The site on this flavin reductase family protein from Streptomyces poses a problem of mixed chemistry. Nonpolar side chains such as Leu43 and Val92 share the surface with charges of both signs, and one loop places Arg96 just ahead of Asp98 and Asp99. A binder has to cover the nonpolar patches while giving any polar group it buries a partner. The structures here are computed, and every effect on binding is a judgment from a structure prediction model's scoring of the interface, not a measurement.

Target sequence: MNTLISETVSTPAEVFAEAMSSLVSGVAAVTARTASGDPCGLLVSSICSYSAAPPSVLVAVDRSARSYDALLRAPEFGVHLLGADQQELARVFASRSDDKFGGRRWEWDGAVPRLAGSLVYLRCATSRIVEHGDHAVLIGEVASCGTAPGEPLVYFRRALDWRLDVG

Starting antibody Fv: VH: QVQLKESGPGLVAPSQSLSITCTVSGFSLTDYDVHWVRQPPGKGLEWLGVIYSEGSKDYNSALMSRVSISKDNSKSQVFLKMKSLQTDDTAMYYCARQIYDFLYHGYGMDYWGQGTSVTVSS VL: QAVVTQESALTTSPGETVTLTCRSSTGAVTIINGANWVQEKPDHLFTGLIGGTLFRIPGVPARFSGSLIGDKAALTITGAQTEDEAIYFCALLYNDDWVFGGGTKLTVL

This is the structural model for those sequences.
């Protein structure tokens, strides 16, 4: 028996987006290999490390992104927590550009495109996909991770040029 | 302040090529995508294409054999070229900036130029 | 090729709520179509209002909102004002092509 939820008043999408722009977050580039063998990817702030046993992350990917189908179909994906000096990379990965990998250093890590210069790189095997509404949540088991020193790229109020003040 | 301004030839003979320049100020072409749109007299809008901040492009599939978009980031200029013009290419030509929200991908074309009139006539 | 259809004209009065719609020939409009709403005022003055179907572009008056209603994208003007008299275009994204509708002439009397 389905419980019918009483009438709900949804907040307007623009009010919600404005409110959530105040959630300070890091940003991540998520990468995968397309069926044709090309690298693809997009930018998210929805990265969550929710388990250490096994090491697991989730990301929510937008159905409207060009990389959506490739990310859902690929058995593996990369997650790159971006550093403060990677603002241009973030802007390109957030766009609908056809060439997100040209003019930057990257390499194949098996079937996963690995971008140079990130604070954190996670090679993930897709373990579950939950499609809901305008997004899908990809759950990945982390097969390997790498870290590098540096300051994070910070998203706050629709801007990426913030710096942490360790006063 | 954000501004876009189109500059074109005004009058072009049939079968010739068109070149229009969009000069932008108040933002960097390395940070924003720019669209080209036209409006024939008394008609609606027709999207021509986009050049992304990193330099790749998409074109209206019905026009892609005739349309070319390029840019010069250091001069803050975006270029539209069309070849094989016909009288039905007569229109106002606009460039427009795309604004993004990084979380929700693409808010839309926020600032538009004032347009430049192009007439294709013998 | 896809066709985007809008009401040719609508009339409203100051203070009233009016909704303009945007229909796709290919099926229901969804967020994948990234509906955009653009206002044209006299002398070819174009201003973006809504992007990504739902999101008011920064600086646009709060009376403008975007939504999906049934199988269409919609622009709602809550409390229309005389300066809202304009032509309103929607554009839908189909893969890599943006397609504009024919525009709705809104008259505010």
């Amino acid at each position: 028996m389905n419980t019918l939820i009483s009438e709900t008043v949804s907040t307007p999408a623009e009010v919600f987006a404005e409110a959530m722009s105040s959630l300070v977050s890091g940003v991540a580039a998520v990468t995968a290999r397309t069926a044709s063998g090309d690298p693809c990817g997009l930018l998210v702030s929805s990265i969550c490390s929710y388990s250490a046993a096994p090491p697991s992350v989730l990301v929510a990917v937008d159905r409207s992104a060009r990389s959506y189908d490739a990310l859902l179909r690929a058995p593996e994906f990369g997650v790159h927590l971006l550093g403060a000096d990677q603002q241009e990379l973030a802007r390109v990965f957030a766009s609908r550009s056809d060439d997100k990998f040209g003019g930057r250093r990257w390499e194949w890590d098996g079937a996963v495109p690995r971008l140079a210069g990130s604070l954190v790189y996670l090679r993930c095997a897709t373990s579950r996909i939950v499609e809901h509404g305008d997004h899908a949540v990809l759950i990945g088991e982390v097969a390997s991770c790498g870290t590098a020193p540096g300051e994070p790229l910070v998203y706050f109020r629709r801007a990426l040029d913030w710096r942490l003040d360790v006063g | 302040q954000v501004q876009l301004k189109e500059s074109g030839p005004g009058l072009v003979a049939p079968s010739q090529s068109l070149s229009i320049t969009c000069t932008v100020s108040g933002f960097s072409l390395t940070d924003y995508d720019v669209h080209w749109v036209r409006q024939p007299p008394g008609k609606g809008l027709e999207w021509l294409g986009v050049i992304y901040s990193e330099g790749s492009k998409d074109y209206n599939s019905a026009l892609m054999s005739r349309v070319s978009i390029s840019k010069d980031n250091s001069k803050s200029q975006v270029f539209l070229k069309m070849k094989s013009l016909q009288t039905d290419d007569t229109a106002m030509y606009y460039c427009a900036r795309q604004i993004y929200d990084f979380l929700y991908h693409g808010y839309g074309m926020d600032y538009w130029g004032q347009g430049t009139s192009v007439t294709v006539s013998s | 090729q896809a066709v985007v259809t809008q009401e040719s004209a609508l009339t409203t009065s100051p203070g009233e709520t009016v909704t303009l719609t945007c229909r796709s020939s290919t099926g229901a409009v969804t967020i994948i179509n990234g509906a955009n709403w653009v206002q044209e005022k006299p002398d070819h003055l174009f201003t973006g209002l809504i992007g990504g179907t739902l999101f008011r572009i920064p600086g646009v008056p709060a009376r403008f909102s975007g939504s999906l209603i049934g199988d269409k994208a919609a622009l709602t003007i809550t409390g229309a004002q005389t300066e809202d008299e304009a032509i309103y275009f929607c554009a839908l994204l189909y893969n890599d092509d943006w397609v504009f509708g024919g525009g709705t002439k809104l008259t505010v009397l």

Binder residues are labelled VH or VL, and all others belong to the target. Numbering runs sequentially along each chain, not by an antibody scheme. Each round modifies the parent sequence, meaning the best design so far.

## Round 1: VH 31 and 103

VH Asp31 to Glu in CDR-H1, with VH Leu103 to Arg in CDR-H3, comes out ahead in the prediction. Position 31 keeps its salt bridge to Arg91. VH Arg103 packs against Tyr155 as the leucine did, but adds hydrogen bonds to Ser25, Ser45 and the backbone of Met20 and Leu23. Satisfying these polar groups probably explains the gain, though neither substitution is tested alone. Both are carried forward.

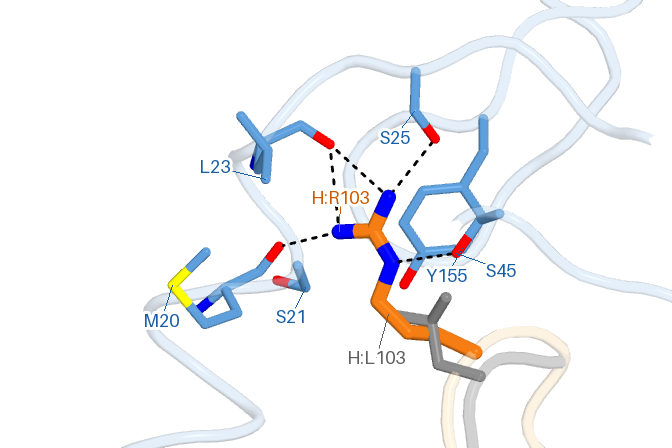
VH Leu103 to Arg near Met20, Ser25, Ser45 and Tyr155, with the old side chain gray, the new one orange and target residues blue. Throughout, dashed lines are the polar contacts of just the one model drawn; the description keeps to bonds found in a majority of the models.

## Round 2: VL 31 and 93

VL Ile31 to Glu in CDR-L1 and VL Leu93 to Ile in CDR-L3 are together predicted to impair binding greatly. VL Glu31 still lies against Asp134, now pairing acid with acid, while VL Ile93 loses the leucine's contact with Arg96. VL Asp96 also ends up near the like-charged Asp98. Repulsion and lost packing may both contribute, and the parent sequence stays.

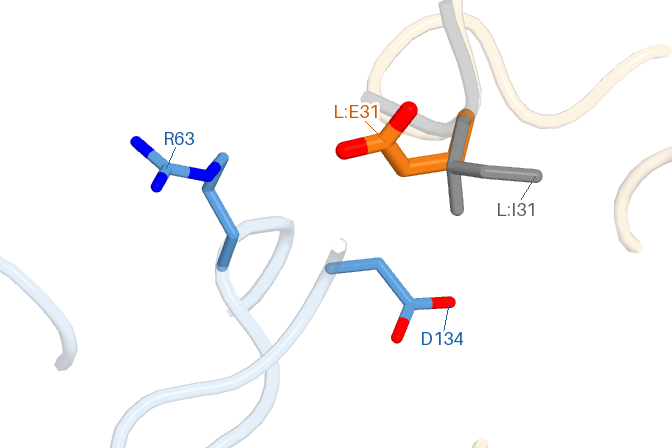
VL Ile31 to Glu, with Arg63 and Asp134.

## Round 3: VH 54

With VH Glu54 to Asn in CDR-H2, predicted binding is stronger. The glutamate sat close to the negative charge of Asp99. The neutral amide keeps the Val92 contact and the Ser97 hydrogen bond, and bonds to the backbone of Asp99. Replacing repulsion with a hydrogen bond seems to outweigh the loss of a bond between VH Ser56 and the Asp98 backbone. The substitution is kept.

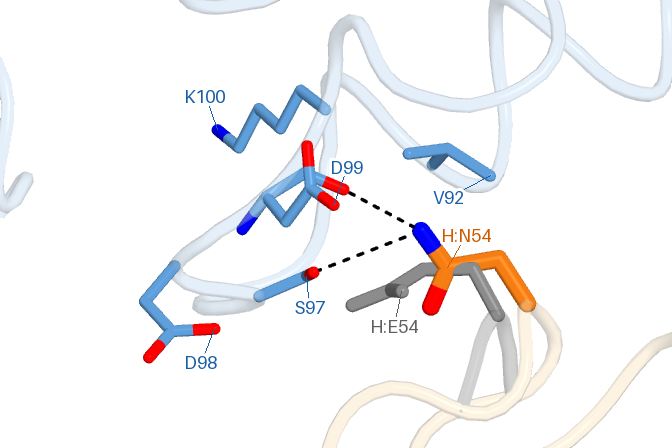
VH Glu54 to Asn, with Val92, Ser97 and Asp99.

## Round 4: VH 52, 103 and 107, VL 56

VH Tyr52 to Leu, VH Arg103 to Leu, VH Tyr107 to Met and VL Arg56 to Lys make a far poorer predicted binder. In the parent sequence, VH Tyr52 in CDR-H2 and VH Tyr107 in CDR-H3 hydrogen-bond to the backbone of Arg96 and Ala94, respectively. VH Arg103 has its polar network, and VL Arg56 in CDR-L2 pairs with Glu14. All three VH replacements lack polar side chains, but the variant cannot be placed reliably on the target, so the cause is unresolved. It is dropped.

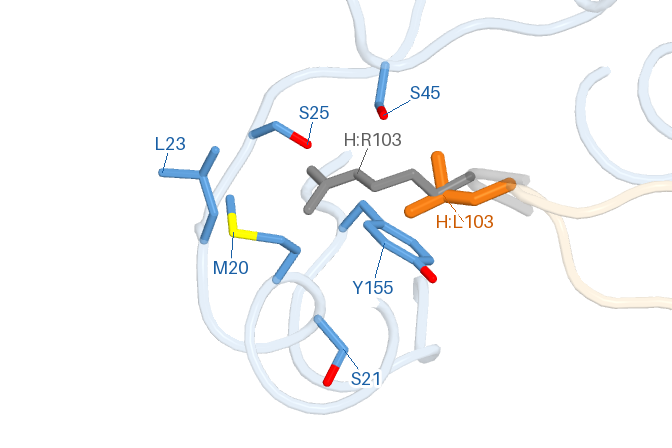
VH Arg103 to Leu, with Met20, Ser25, Ser45 and Tyr155.

## Round 5: VL 34

VL Gly34 to Leu in CDR-L1 is superior by the score. Glycine made no consistent contact, whereas leucine rests against Ser64. It appears to fill unused space at the interface, and it joins the parent sequence.

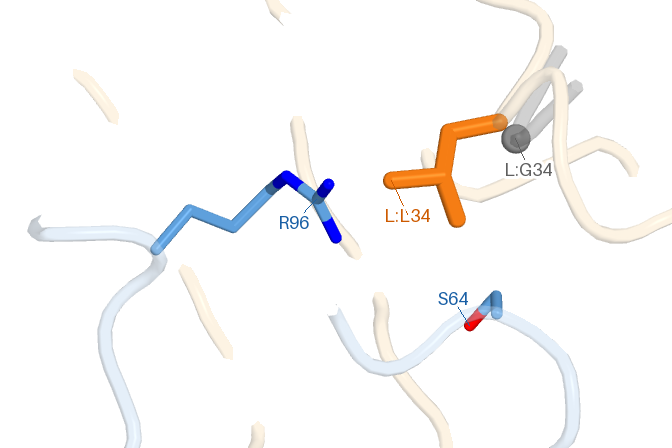
VL Gly34 to Leu, with Ser64 and Arg96.

## Round 6: VH 101 and 103

VH Asp101 to Gly and VH Arg103 to Trp, both in CDR-H3, come out behind in the prediction. Glycine gives up the salt bridge to Arg158. Tryptophan loses the hydrogen bonds to Ser45 and the Met20 backbone and only grazes His135 and Tyr155, while VH His105 leaves Asp62. The loop probably suffers from losing its polar anchors, and neither change is kept.

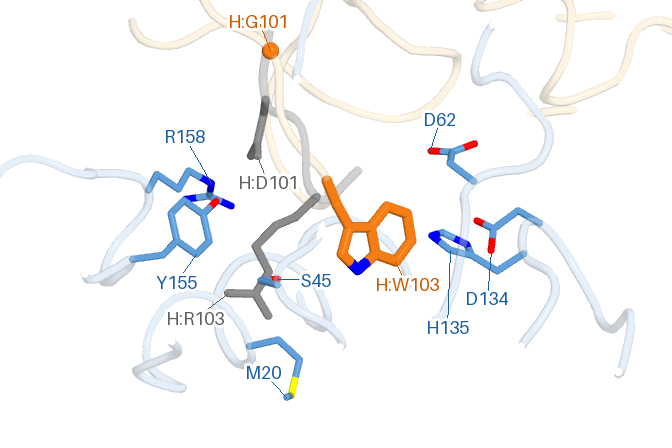
VH Arg103 to Trp and VH Asp101 to Gly, with Met20, Ser45, Tyr155 and Arg158.

## Round 7: VH 54

Predicted binding is much weaker with VH Asn54 to Leu. Leucine is similar in size and still meets Val92, but its side chain cannot hydrogen-bond to the Asp99 backbone. Together with round 3, this suggests that the position needs polarity as well as relief from negative charge. Asparagine stays.

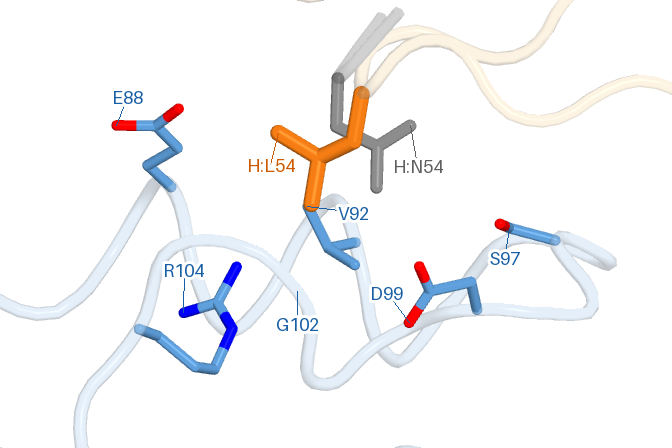
VH Asn54 to Leu, with Val92, Ser97 and Asp99.

## Round 8: VH 52, 53 and 102, VL 93

The combination of VH Tyr52 to Lys, VH Ser53 to Val, VH Phe102 to Met and VL Leu93 to Arg is markedly inferior by the score. It removes the CDR-H3 phenyl ring that covers Leu43, Val44, Ala94 and Tyr155, and puts positive charges at VH 52 and VL 93, which both contact Arg96 in the parent sequence. VH Ser53 only brushed Val92. Lost packing and repulsion are plausible causes, but no dependable bound structure emerges to check them. The set is discarded.

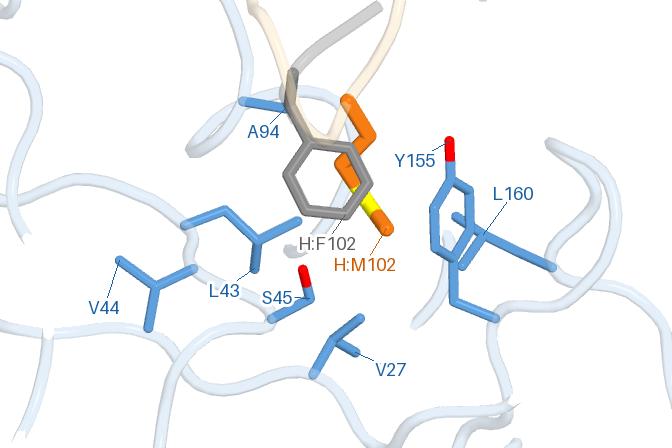
VH Phe102 to Met, with Leu43, Val44, Ala94 and Tyr155.

## Round 9: VH 56 and VL 32

VH Ser56 to Gly in CDR-H2, with VL Ile32 to Phe in CDR-L1, falls far behind in the prediction. Glycine forfeits the hydrogen bond to Ser97. Phenylalanine keeps Arg63 and Ser64 and reaches Asp134, but VL Leu34 loses Ser64, perhaps through crowding. Either change could be responsible, and both are dropped.

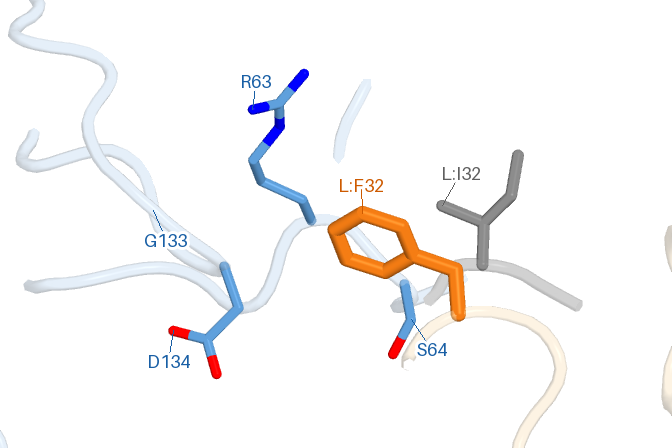
VL Ile32 to Phe, with Arg63, Ser64 and Asp134.

## Round 10: VH 104 and 107, VL 34 and 56

VH Tyr104 to Gly, VH Tyr107 to His, VL Leu34 to Arg and VL Arg56 to Lys are predicted to impair binding severely. In CDR-H3, position 104 lets go of Phe16 and Ala17, and position 107 of Arg96. VL Arg34 gains a salt bridge to Asp62 but approaches the positive Arg96. VL Lys56 preserves the Glu14 interactions, so lost aromatic packing and the new repulsion are likelier causes. The parent sequence stands.

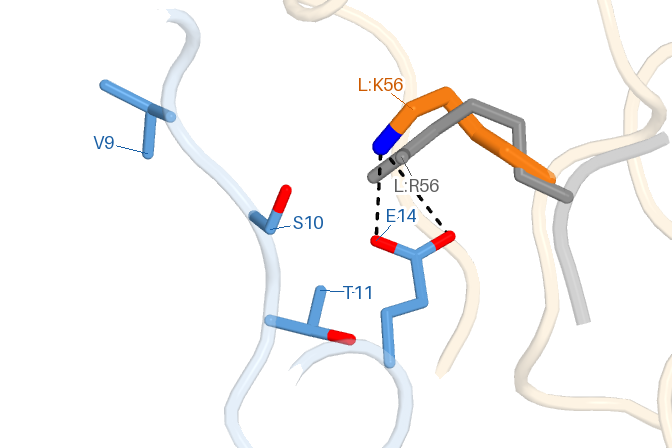
VL Arg56 to Lys, with Ser10, Thr11 and Glu14.

## Round 11: VH 31 and 101

VH Glu31 to Asp and VH Asp101 to Glu leave predicted binding about level. VH Asp31 forms a salt bridge to Arg91, which the glutamate only packs against in this parent's model. VH Glu101 trades the Arg158 salt bridge for simple packing and a hydrogen bond to Tyr155. Either acid seems acceptable at each position, unless the effects cancel. The pair is not adopted.

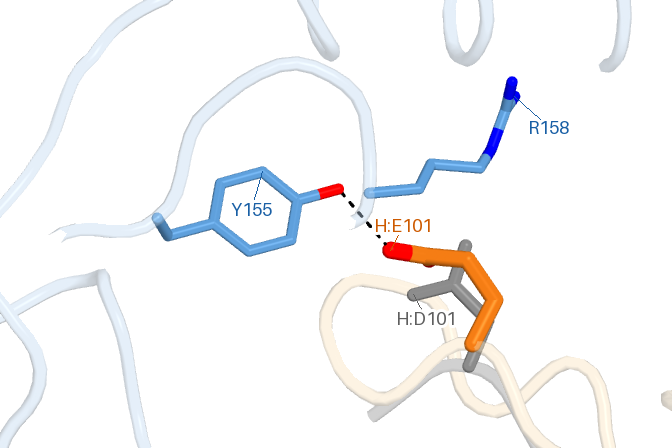
VH Asp101 to Glu, with Tyr155 and Arg158.

## Round 12: VH 100, VL 55, 93 and 96

VH Tyr100 to Asn, VL Phe55 to Ile, VL Leu93 to Phe and VL Asp96 to Asn give a poorer predicted binder. The smaller side chains at VH 100 in CDR-H3 and VL 55 in CDR-L2 loosen packing against Ala94 and the Ala13–Ala17 helix, respectively. In CDR-L3, position 93 shifts from Arg96 to Arg66, and neutralizing position 96 removes its salt bridge to Arg66. These losses may add up, and none of the changes is kept.

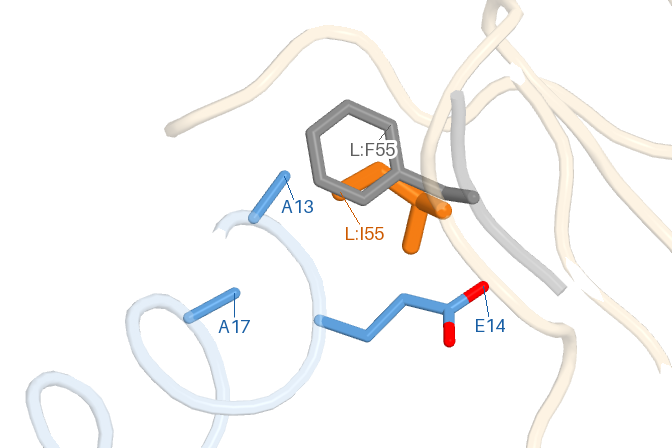
VL Phe55 to Ile, with Ala13, Glu14 and Ala17.

## Round 13: VH 53, 101 and 103, VL 32

VH Ser53 to Leu, VH Asp101 to Glu, VH Arg103 to Gln and VL Ile32 to Val are predicted to improve binding. VH Leu53 in CDR-H2 turns a glancing contact into packing against Arg91 and Val92. VH Glu101 again swaps the Arg158 salt bridge for a bond to Tyr155. VH Gln103 loses the Met20 backbone but keeps Tyr155 and the Ser45 hydrogen bond, so a positive charge looks unnecessary there. VL Val32 retains Arg63 and Ser64. The leucine's added packing is a plausible source of the gain, but is not isolated. All four are carried forward.

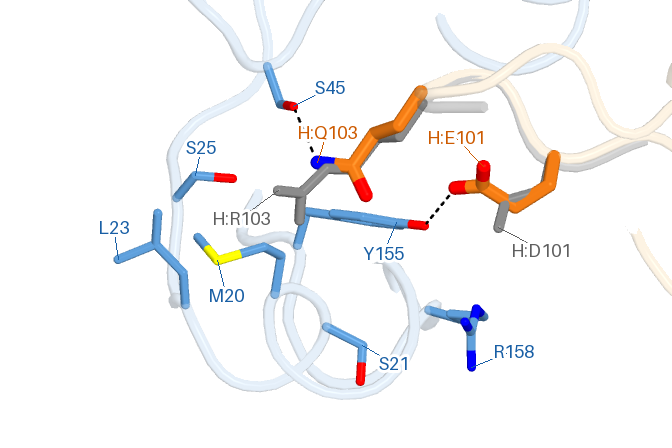
VH Arg103 to Gln and VH Asp101 to Glu, with Met20, Ser45, Tyr155 and Arg158.

## Round 14: VL 32

VL Val32 to Pro is essentially equivalent by the score. Proline packs against Arg63 and Ser64 as valine does, suggesting that a compact nonpolar residue suffices. Valine is retained.

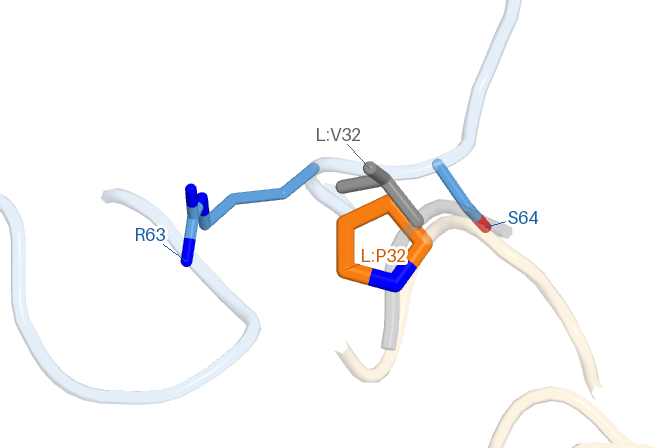
VL Val32 to Pro, with Arg63 and Ser64.

## Round 15: VH 54, 103 and 105, VL 54

With VH Asn54 to Arg, VH Gln103 to Phe, VH His105 to Ile and VL Leu54 to Tyr, predicted binding is far weaker. VH Arg54 gains a salt bridge to Glu88 but loses the Ser97 bond and nears the positive Arg104. VH Phe103 packs more widely, reaching Val27, Leu43 and Val44, yet gives up the hydrogen bond to Ser45. VH Ile105 in CDR-H3 loses the one to Asp62. VL Tyr54 in CDR-L2 still contacts Ala13. The new contacts apparently do not repay the polar losses, and the set is dropped.

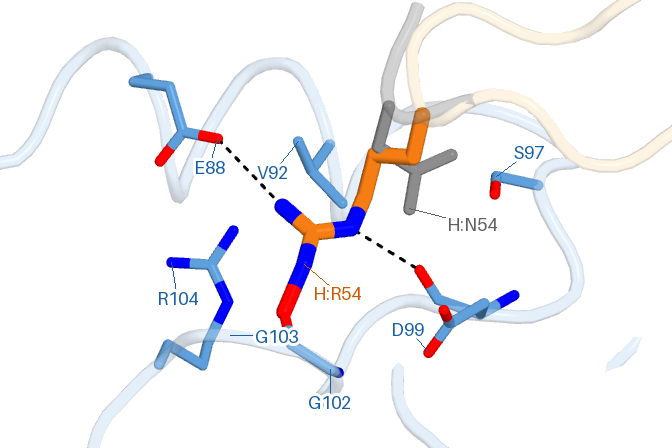
VH Asn54 to Arg, with Glu88, Ser97, Asp99 and Arg104.

## What the predictions favor

The best design is that of round 13, which has a confidently modelled interface and comes out far ahead of the start in the prediction. It carries VH Glu31, Leu53, Asn54, Glu101 and Gln103, with VL Val32 and Leu34.

Final sequence: VH: QVQLKESGPGLVAPSQSLSITCTVSGFSLTEYDVHWVRQPPGKGLEWLGVIYLNGSKDYNSALMSRVSISKDNSKSQVFLKMKSLQTDDTAMYYCARQIYEFQYHGYGMDYWGQGTSVTVSS VL: QAVVTQESALTTSPGETVTLTCRSSTGAVTIVNLANWVQEKPDHLFTGLIGGTLFRIPGVPARFSGSLIGDKAALTITGAQTEDEAIYFCALLYNDDWVFGGGTKLTVL

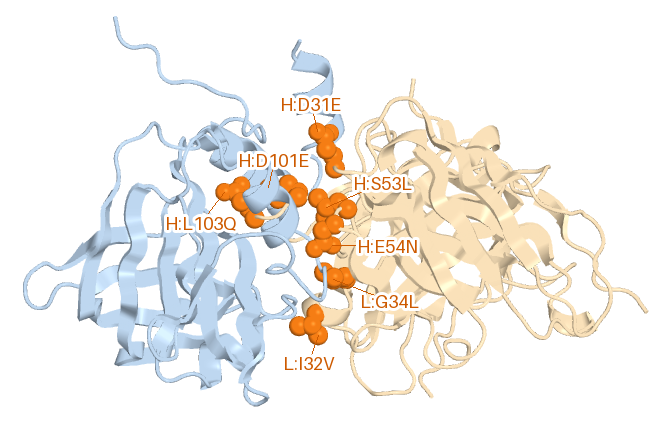
The final complex, with the target pale blue, the binder pale orange and side chains that differ from the start as orange spheres.

The clearest preferences come from single substitutions: a small neutral amide at VH 54 for the Ser97–Asp99 loop, leucine over glycine at VL 34 against Ser64, and either valine or proline at VL 32.

Evidence from combined substitutions is less direct. It favors a long hydrogen-bonding side chain at VH 103 for Ser45, leucine at VH 53 beside Val92, and acids at VH 31 and 101. It also supports keeping the aromatics at VH 52, 100, 102, 104 and 107 and VL 55, the packing of VL Leu93 against Arg96, and the hydrogen bonds of VH Ser56 and VH His105. VL Asp96 complements Arg66 and Arg96, and a basic residue at VL 56 complements Glu14.

The predictions disfavor acids beside Asp99 or Asp134, positive charges near Arg96, and nonpolar replacements for hydrogen-bonding side chains, even when these cover more of the target.